# Reshaping a minibinder against an archaeal winged helix-turn-helix protein

The binder covers a mostly helical surface where leucines and aromatic rings lie among charged side chains. This surface belongs to the target, an ArnR1-like winged helix-turn-helix domain-containing protein from Archaea.

Target sequence: MVEVGKPEGVRSKLRIYLDILRVIEEEGEAIPTHILYKANLSHDRLTSYVGDLEQRGLIAQVTRGESRVYTLTPEGRKFLKELKRAEAFLSGFGISL

Starting minibinder, 92 residues: LRRLRRRIRRVRKKVKKALKKAEEGEEEDEEEEERTEAIAREILRNLDWASEVMDGPPSPKQMSLTALIAEIFIRAALRLLRRVERRRRAAA

All structures are computer models, and all binding effects are predicted from them rather than measured. Each mutant is built from and compared with the incumbent, the best design so far. Residues are the binder's unless assigned to the target.

## R35L, A38E, R45L

Problem: In helix 2, R35 grazes target G92, A38 has no steady contact, and R45 lies near the like-charged target R85. Is this mutant predicted to strengthen or weaken binding?

Solution: To weaken it. No reliable pose emerges, so contacts cannot explain why.

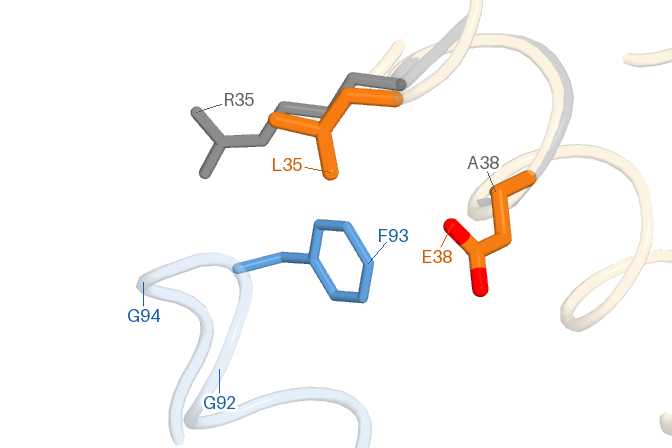
R35L and A38E near target G92 and F93, with old side chains gray, new ones orange and target residues blue. The close-ups each come from a single predicted structure, whose polar contacts are dashed; the discussion ignores those that don't recur across predictions.

## E42D, R79G

Problem: E42 in helix 2 forms a salt bridge with target R85 and touches target F89. R79 in helix 3 rests on target I95. Do these substitutions compromise recognition?

Solution: Yes, predicted recognition suffers, and the pose is uncertain. Aspartate may be too short for the bridge, or glycine may loosen the helix.

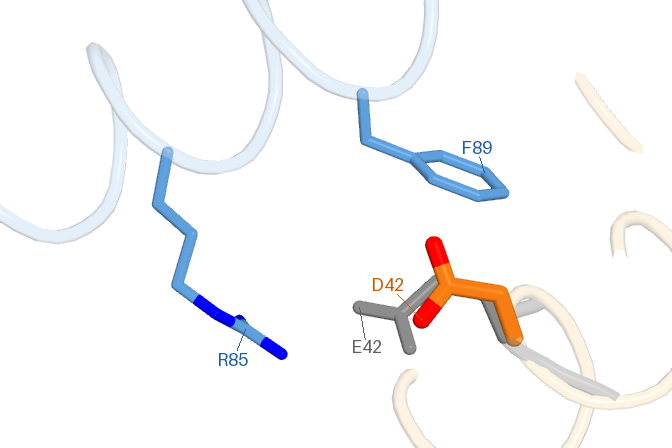
E42D, laid onto the earlier pose, beside target R85 and F89.

## Q62M, L68E

Problem: In helix 3, Q62 has no steady partner, while L68 packs against target L14 and Y17. Is modelled binding better or worse with these substitutions?

Solution: Better, making this mutant the incumbent. The pose shifts: M62 meets target R56, while E68 touches target K13 and hydrogen-bonds to the backbone of target L14. R45 gains a salt bridge with target E82. Glutamate plausibly suits the nearby lysine, though either substitution could be responsible.

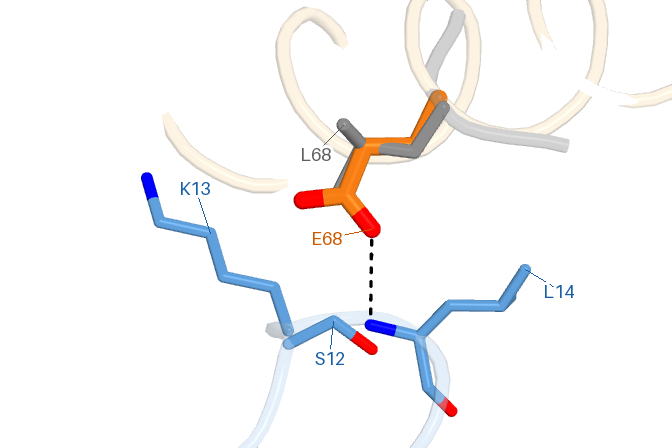
L68E near target K13 and L14, with the old binder laid onto the new pose.

## N46F, P57Q

Problem: N46 in helix 2 brushes target A86, and loop residue P57 brushes target R56. Which word describes the predicted binding consequence?

Solution: Decline. F46 lies against target R85 and A86, Q57 finds no partner, and E68 loses its hydrogen bond to the target backbone. The bulky ring may disturb the fit.

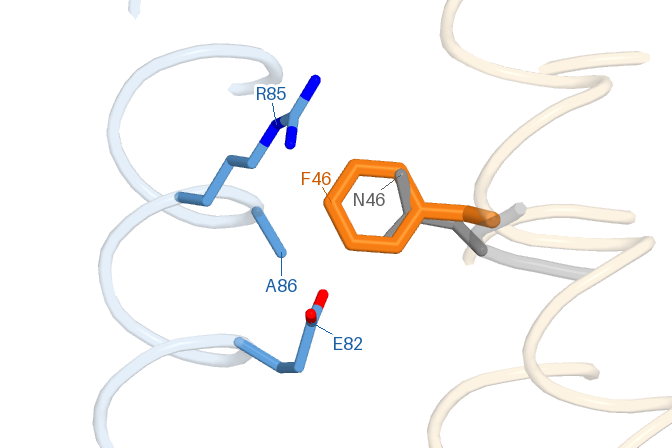
N46F beside target E82, R85 and A86.

## A76Y, R79V

Problem: In helix 3, A76 and R79 both touch target F93. R79 also hydrogen-bonds to that residue's backbone and contacts target I95. Is affinity expected to increase?

Solution: No, a large decrease is expected, with no dependable pose. Tyrosine may crowd the site, and valine's side chain cannot hydrogen-bond.

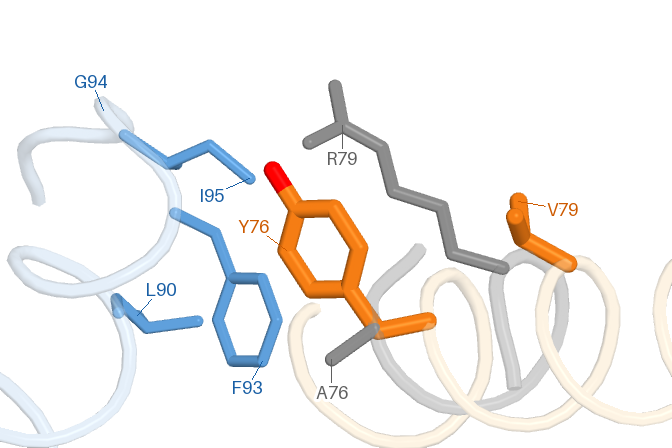
A76Y and R79V near target L90, F93 and I95.

## P58A, K61F, S64A

Problem: Loop residue P58 skims target Q55. In helix 3, K61 hydrogen-bonds to target S48 and touches target D52, while S64 meets target K13. Is this mutant worth pursuing?

Solution: No, predicted binding is worse. F61 packs against target Y17 and D52, but neither alanine holds a contact. Losing a positive charge beside aspartate may contribute.

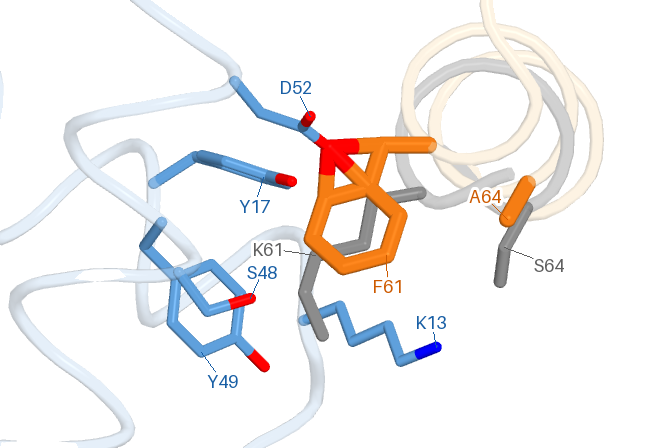
K61F and S64A with target K13, Y17, S48 and D52.

## W49Y

Problem: W49 in helix 2 lies against target F79, E82 and L83. Is tyrosine predicted to strengthen or weaken binding?

Solution: To strengthen it, so W49Y joins the incumbent. Y49 itself has no steady contact, but E68 gains a salt bridge with target K13, S64 hydrogen-bonds to target R56, and M62 reaches target F79. The smaller ring may let helix 3 settle more favorably.

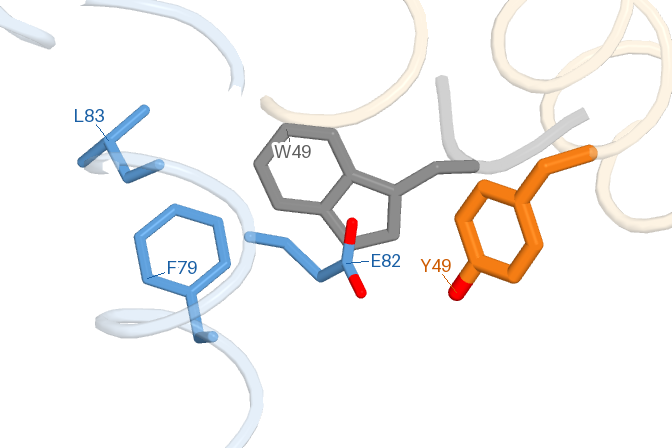
W49Y beside target F79, E82 and L83.

## L65R, R79S

Problem: L65 in helix 3 nestles against target Y17, R56 and F79. R79 hydrogen-bonds to the backbone of target F93 and G94. Does this pair compromise recognition?

Solution: Yes, severely, in the prediction. The binder shifts, R65 forms salt bridges with target E75 and E82, and R45 loses its bridge to the latter. S79 only grazes target I95. The new charge pairs apparently cannot repay what is lost.

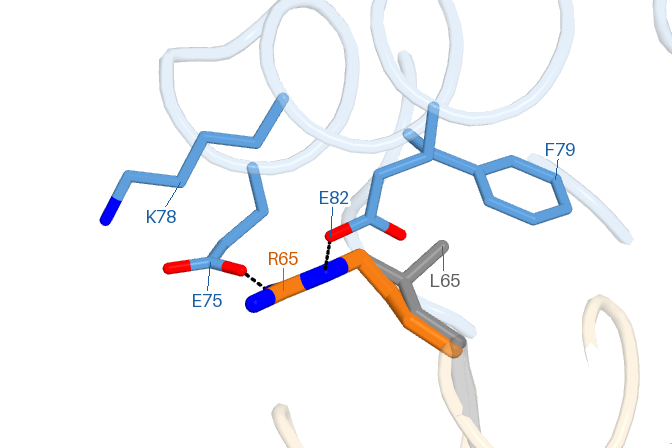
L65R near target E75, F79 and E82, with the old binder laid onto the new pose.

## A40L, K61R

Problem: A40 in helix 2 has no steady contact. K61 leans on target R56 and hydrogen-bonds to it through its own backbone. Is computed binding better or worse than the incumbent's?

Solution: Far better, and both substitutions are kept. R61 retains those contacts and adds a hydrogen bond to the backbone of target Q55. Target R85 trades its salt bridge with E42 for a hydrogen bond with N46. Since L40 has no partner, arginine's reach is the likelier cause, though it is not tested alone.

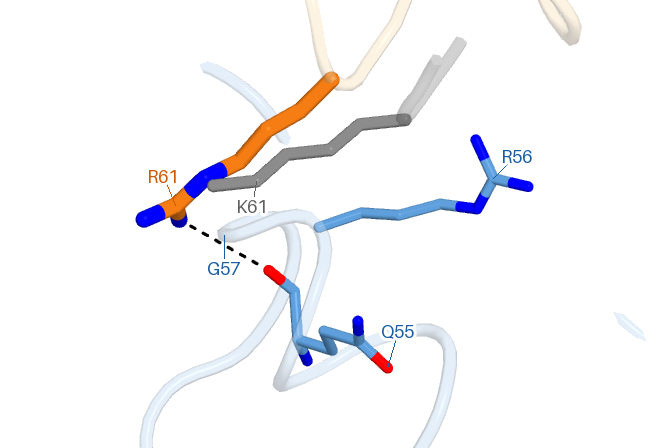
K61R beside target Q55, R56 and G57.

## E42T, I69L, I72V

Problem: E42 touches target F89 and F93. In helix 3, I69 contacts target F79 and L83, and I72 contacts target L14 and L90. What is the predicted effect on binding?

Solution: Improvement. All three enter the incumbent. T42 keeps both aromatic contacts, L69 moves to target E82, and V72 retains target L90, which A76 now also reaches. Trimmed side chains may allow a closer fit, but their separate contributions are unknown.

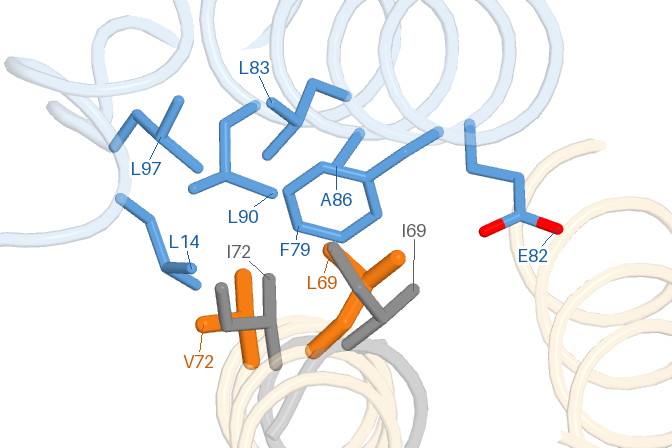
I69L and I72V among target L14, F79, E82 and L90.

## L65E, R79N

Problem: L65 sits against target Y17, R56 and F79, and R79 against target I95. Are these substitutions expected to raise affinity?

Solution: No, a steep drop is expected, and the binder cannot be placed with confidence. Burying a charge between aromatic rings may be costly, as may shortening R79.

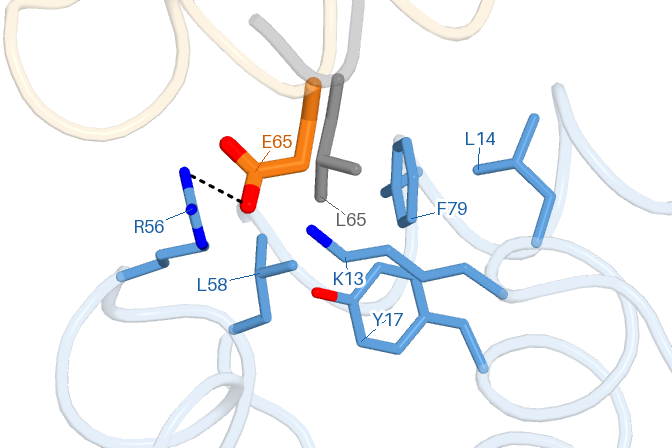
L65E near target Y17, R56 and F79.

## L65W, F73Y, R79L

Problem: Along helix 3, L65 touches target Y17, R56 and F79; F73 touches target R85, A86 and F89; and R79 touches target I95. Does this mutant merit pursuing?

Solution: No, it is predicted to bind worse. W65 hydrogen-bonds to target E75, Y73 does so to target R85, and L79 stays on target I95. However, R61 loses its hydrogen bonds to target Q55 and R56, perhaps because tryptophan displaces that end of the helix.

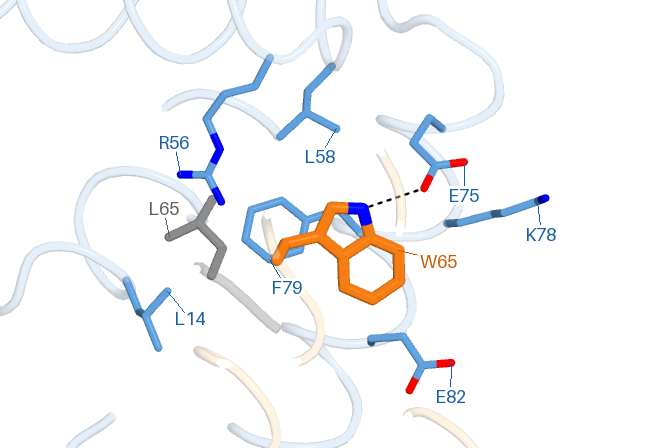
L65W among target L58, E75, F79 and E82.

## I39R, R45H

Problem: In helix 2, I39 rests on target F93 and R45 just reaches target R85. Is binding predicted to strengthen or weaken?

Solution: To weaken greatly. R39 contacts target F89 and F93, H45 has no steady partner, and N46 loses its hold on target R85 and F89. A long, charged side chain may fit this aromatic patch poorly.

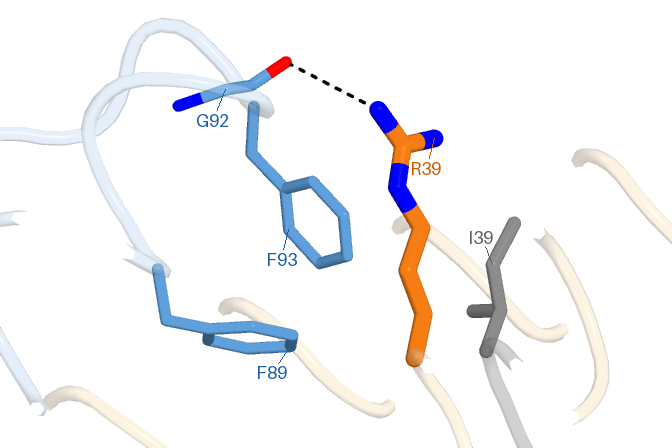
I39R near target F89 and F93, with the old binder laid onto the new pose.

## Y49V, E68Q

Problem: Y49 now packs against target E82 and R85, while E68 pairs with target K13. Do the substitutions compromise recognition?

Solution: Yes, modelled recognition falls sharply. V49 keeps only target R85, which loses its hydrogen bond with N46, and Q68 touches target L14. Removing the salt bridge, the ring or both probably accounts for the fall.

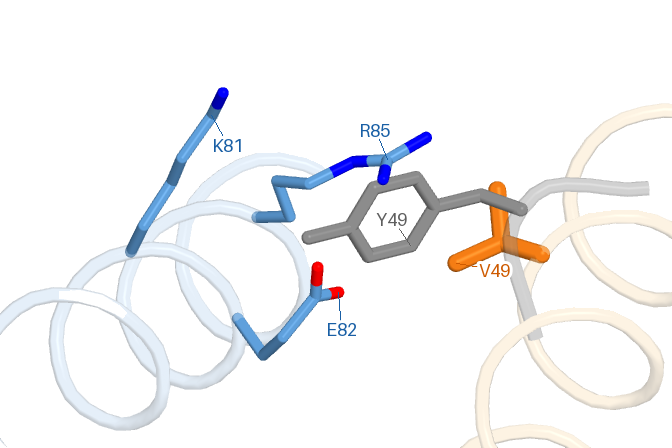
Y49V beside target K81, E82 and R85.

## L69V, A76Y, L80M

Problem: In helix 3, L69 meets target E82; A76 meets target F89 and L90; and L80 meets target F89, F93 and I95. Is higher affinity expected?

Solution: No, much lower affinity is expected. V69 touches target L14 and F79, and Y76 spreads across target F89, L90, F93 and I95. M80 retains only target F93, whose backbone loses its hydrogen bond with R83. Tyrosine may be displacing its neighbors.

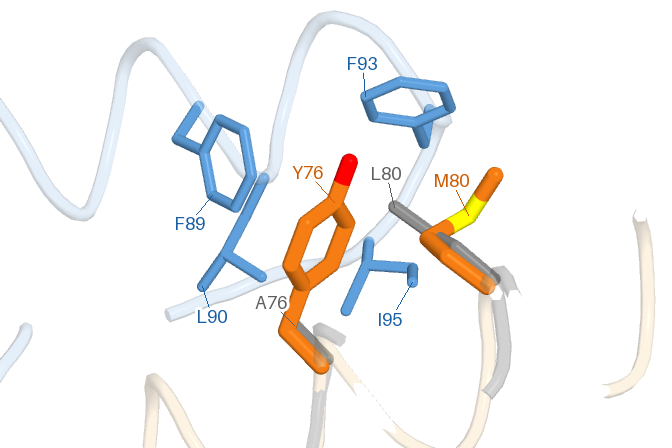
A76Y and L80M against target F89, L90, F93 and I95.

## Y49F, S64Q, L69F

Problem: Y49 contacts target E82 and R85, S64 hydrogen-bonds to target R56, and L69 touches target E82. What verdict sums up the predicted change in binding?

Solution: Decline, and a large one. In a shifted pose, both phenylalanines reach target F79, Q64 lacks a steady contact, and N46 leaves target R85 and F89. The rings may gain their packing at the expense of polar contacts.

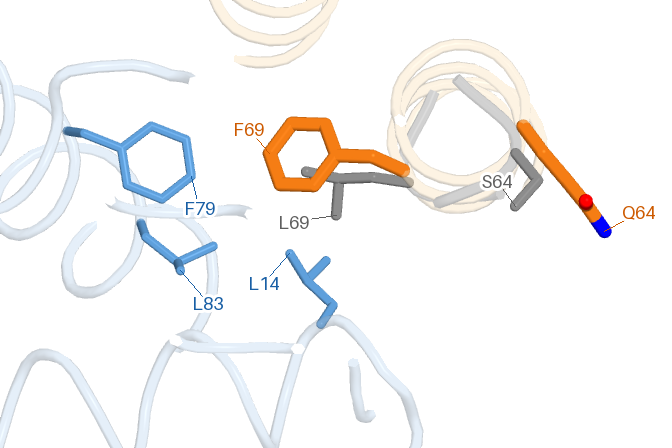
L69F and S64Q with target L14, F79 and L83, the old binder laid onto the new pose.

## L65I, R79I, R83F

Problem: L65 contacts target Y17, R56 and F79, and R79 contacts target I95. Further along helix 3, R83 hydrogen-bonds to the backbone of target F93. Is an increase in affinity expected?

Solution: No, a large decrease is expected. Both isoleucines keep the old partners, but F83 has none, and N46 loses its bond to target R85. Losing R83's hydrogen bond may matter, as may isoleucine's different branching.

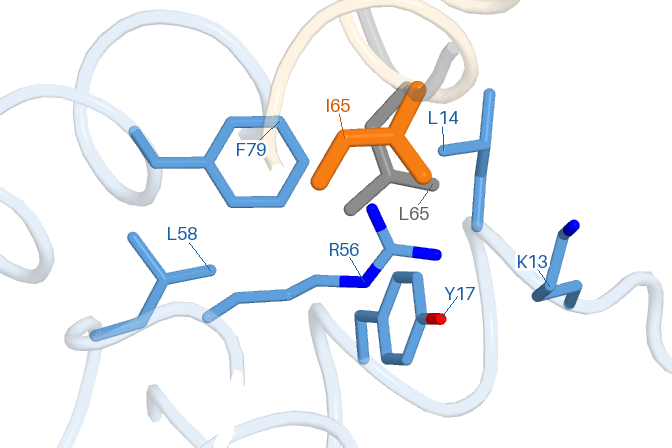
L65I beside target Y17, R56 and F79.

## What this target wants

The best design carries A40L, E42T, W49Y, K61R, Q62M, L68E, I69L and I72V. Its interface is modelled with confidence, and its predicted binding is far better than the starting design's.

Final sequence: LRRLRRRIRRVRKKVKKALKKAEEGEEEDEEEEERTEAILRTILRNLDYASEVMDGPPSPRMMSLTAELAEVFIRAALRLLRRVERRRRAAA

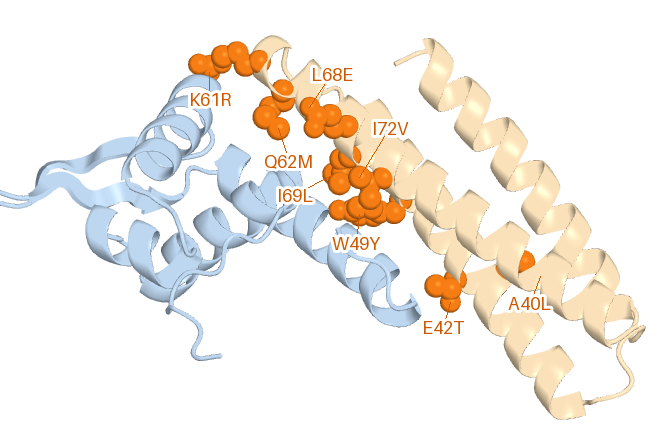
The final complex, with the target pale blue, the binder pale orange and substituted side chains as orange spheres.

The predictions favor a closely fitted hydrophobic face on helix 3. M62 and L65 cover target F79, while V72, F73, a small A76 and L80 cover the patch around target F89 and L90. From helix 2, uncharged I39 and T42 meet target F93, and tyrosine is preferred to tryptophan at position 49.

They also favor polar anchors around that face: R61 and S64 at target Q55 and R56, an acidic E68 at target K13, N46 at target R85, and R83 at the backbone of target F93.

Mutants with charge or bulk at position 65, tyrosine at 76, or any tested replacement of R79 fare worse in the predictions. These substitutions always come with others, so individual blame is uncertain. Overall, the predictions argue against gaining new contacts at the cost of established anchors.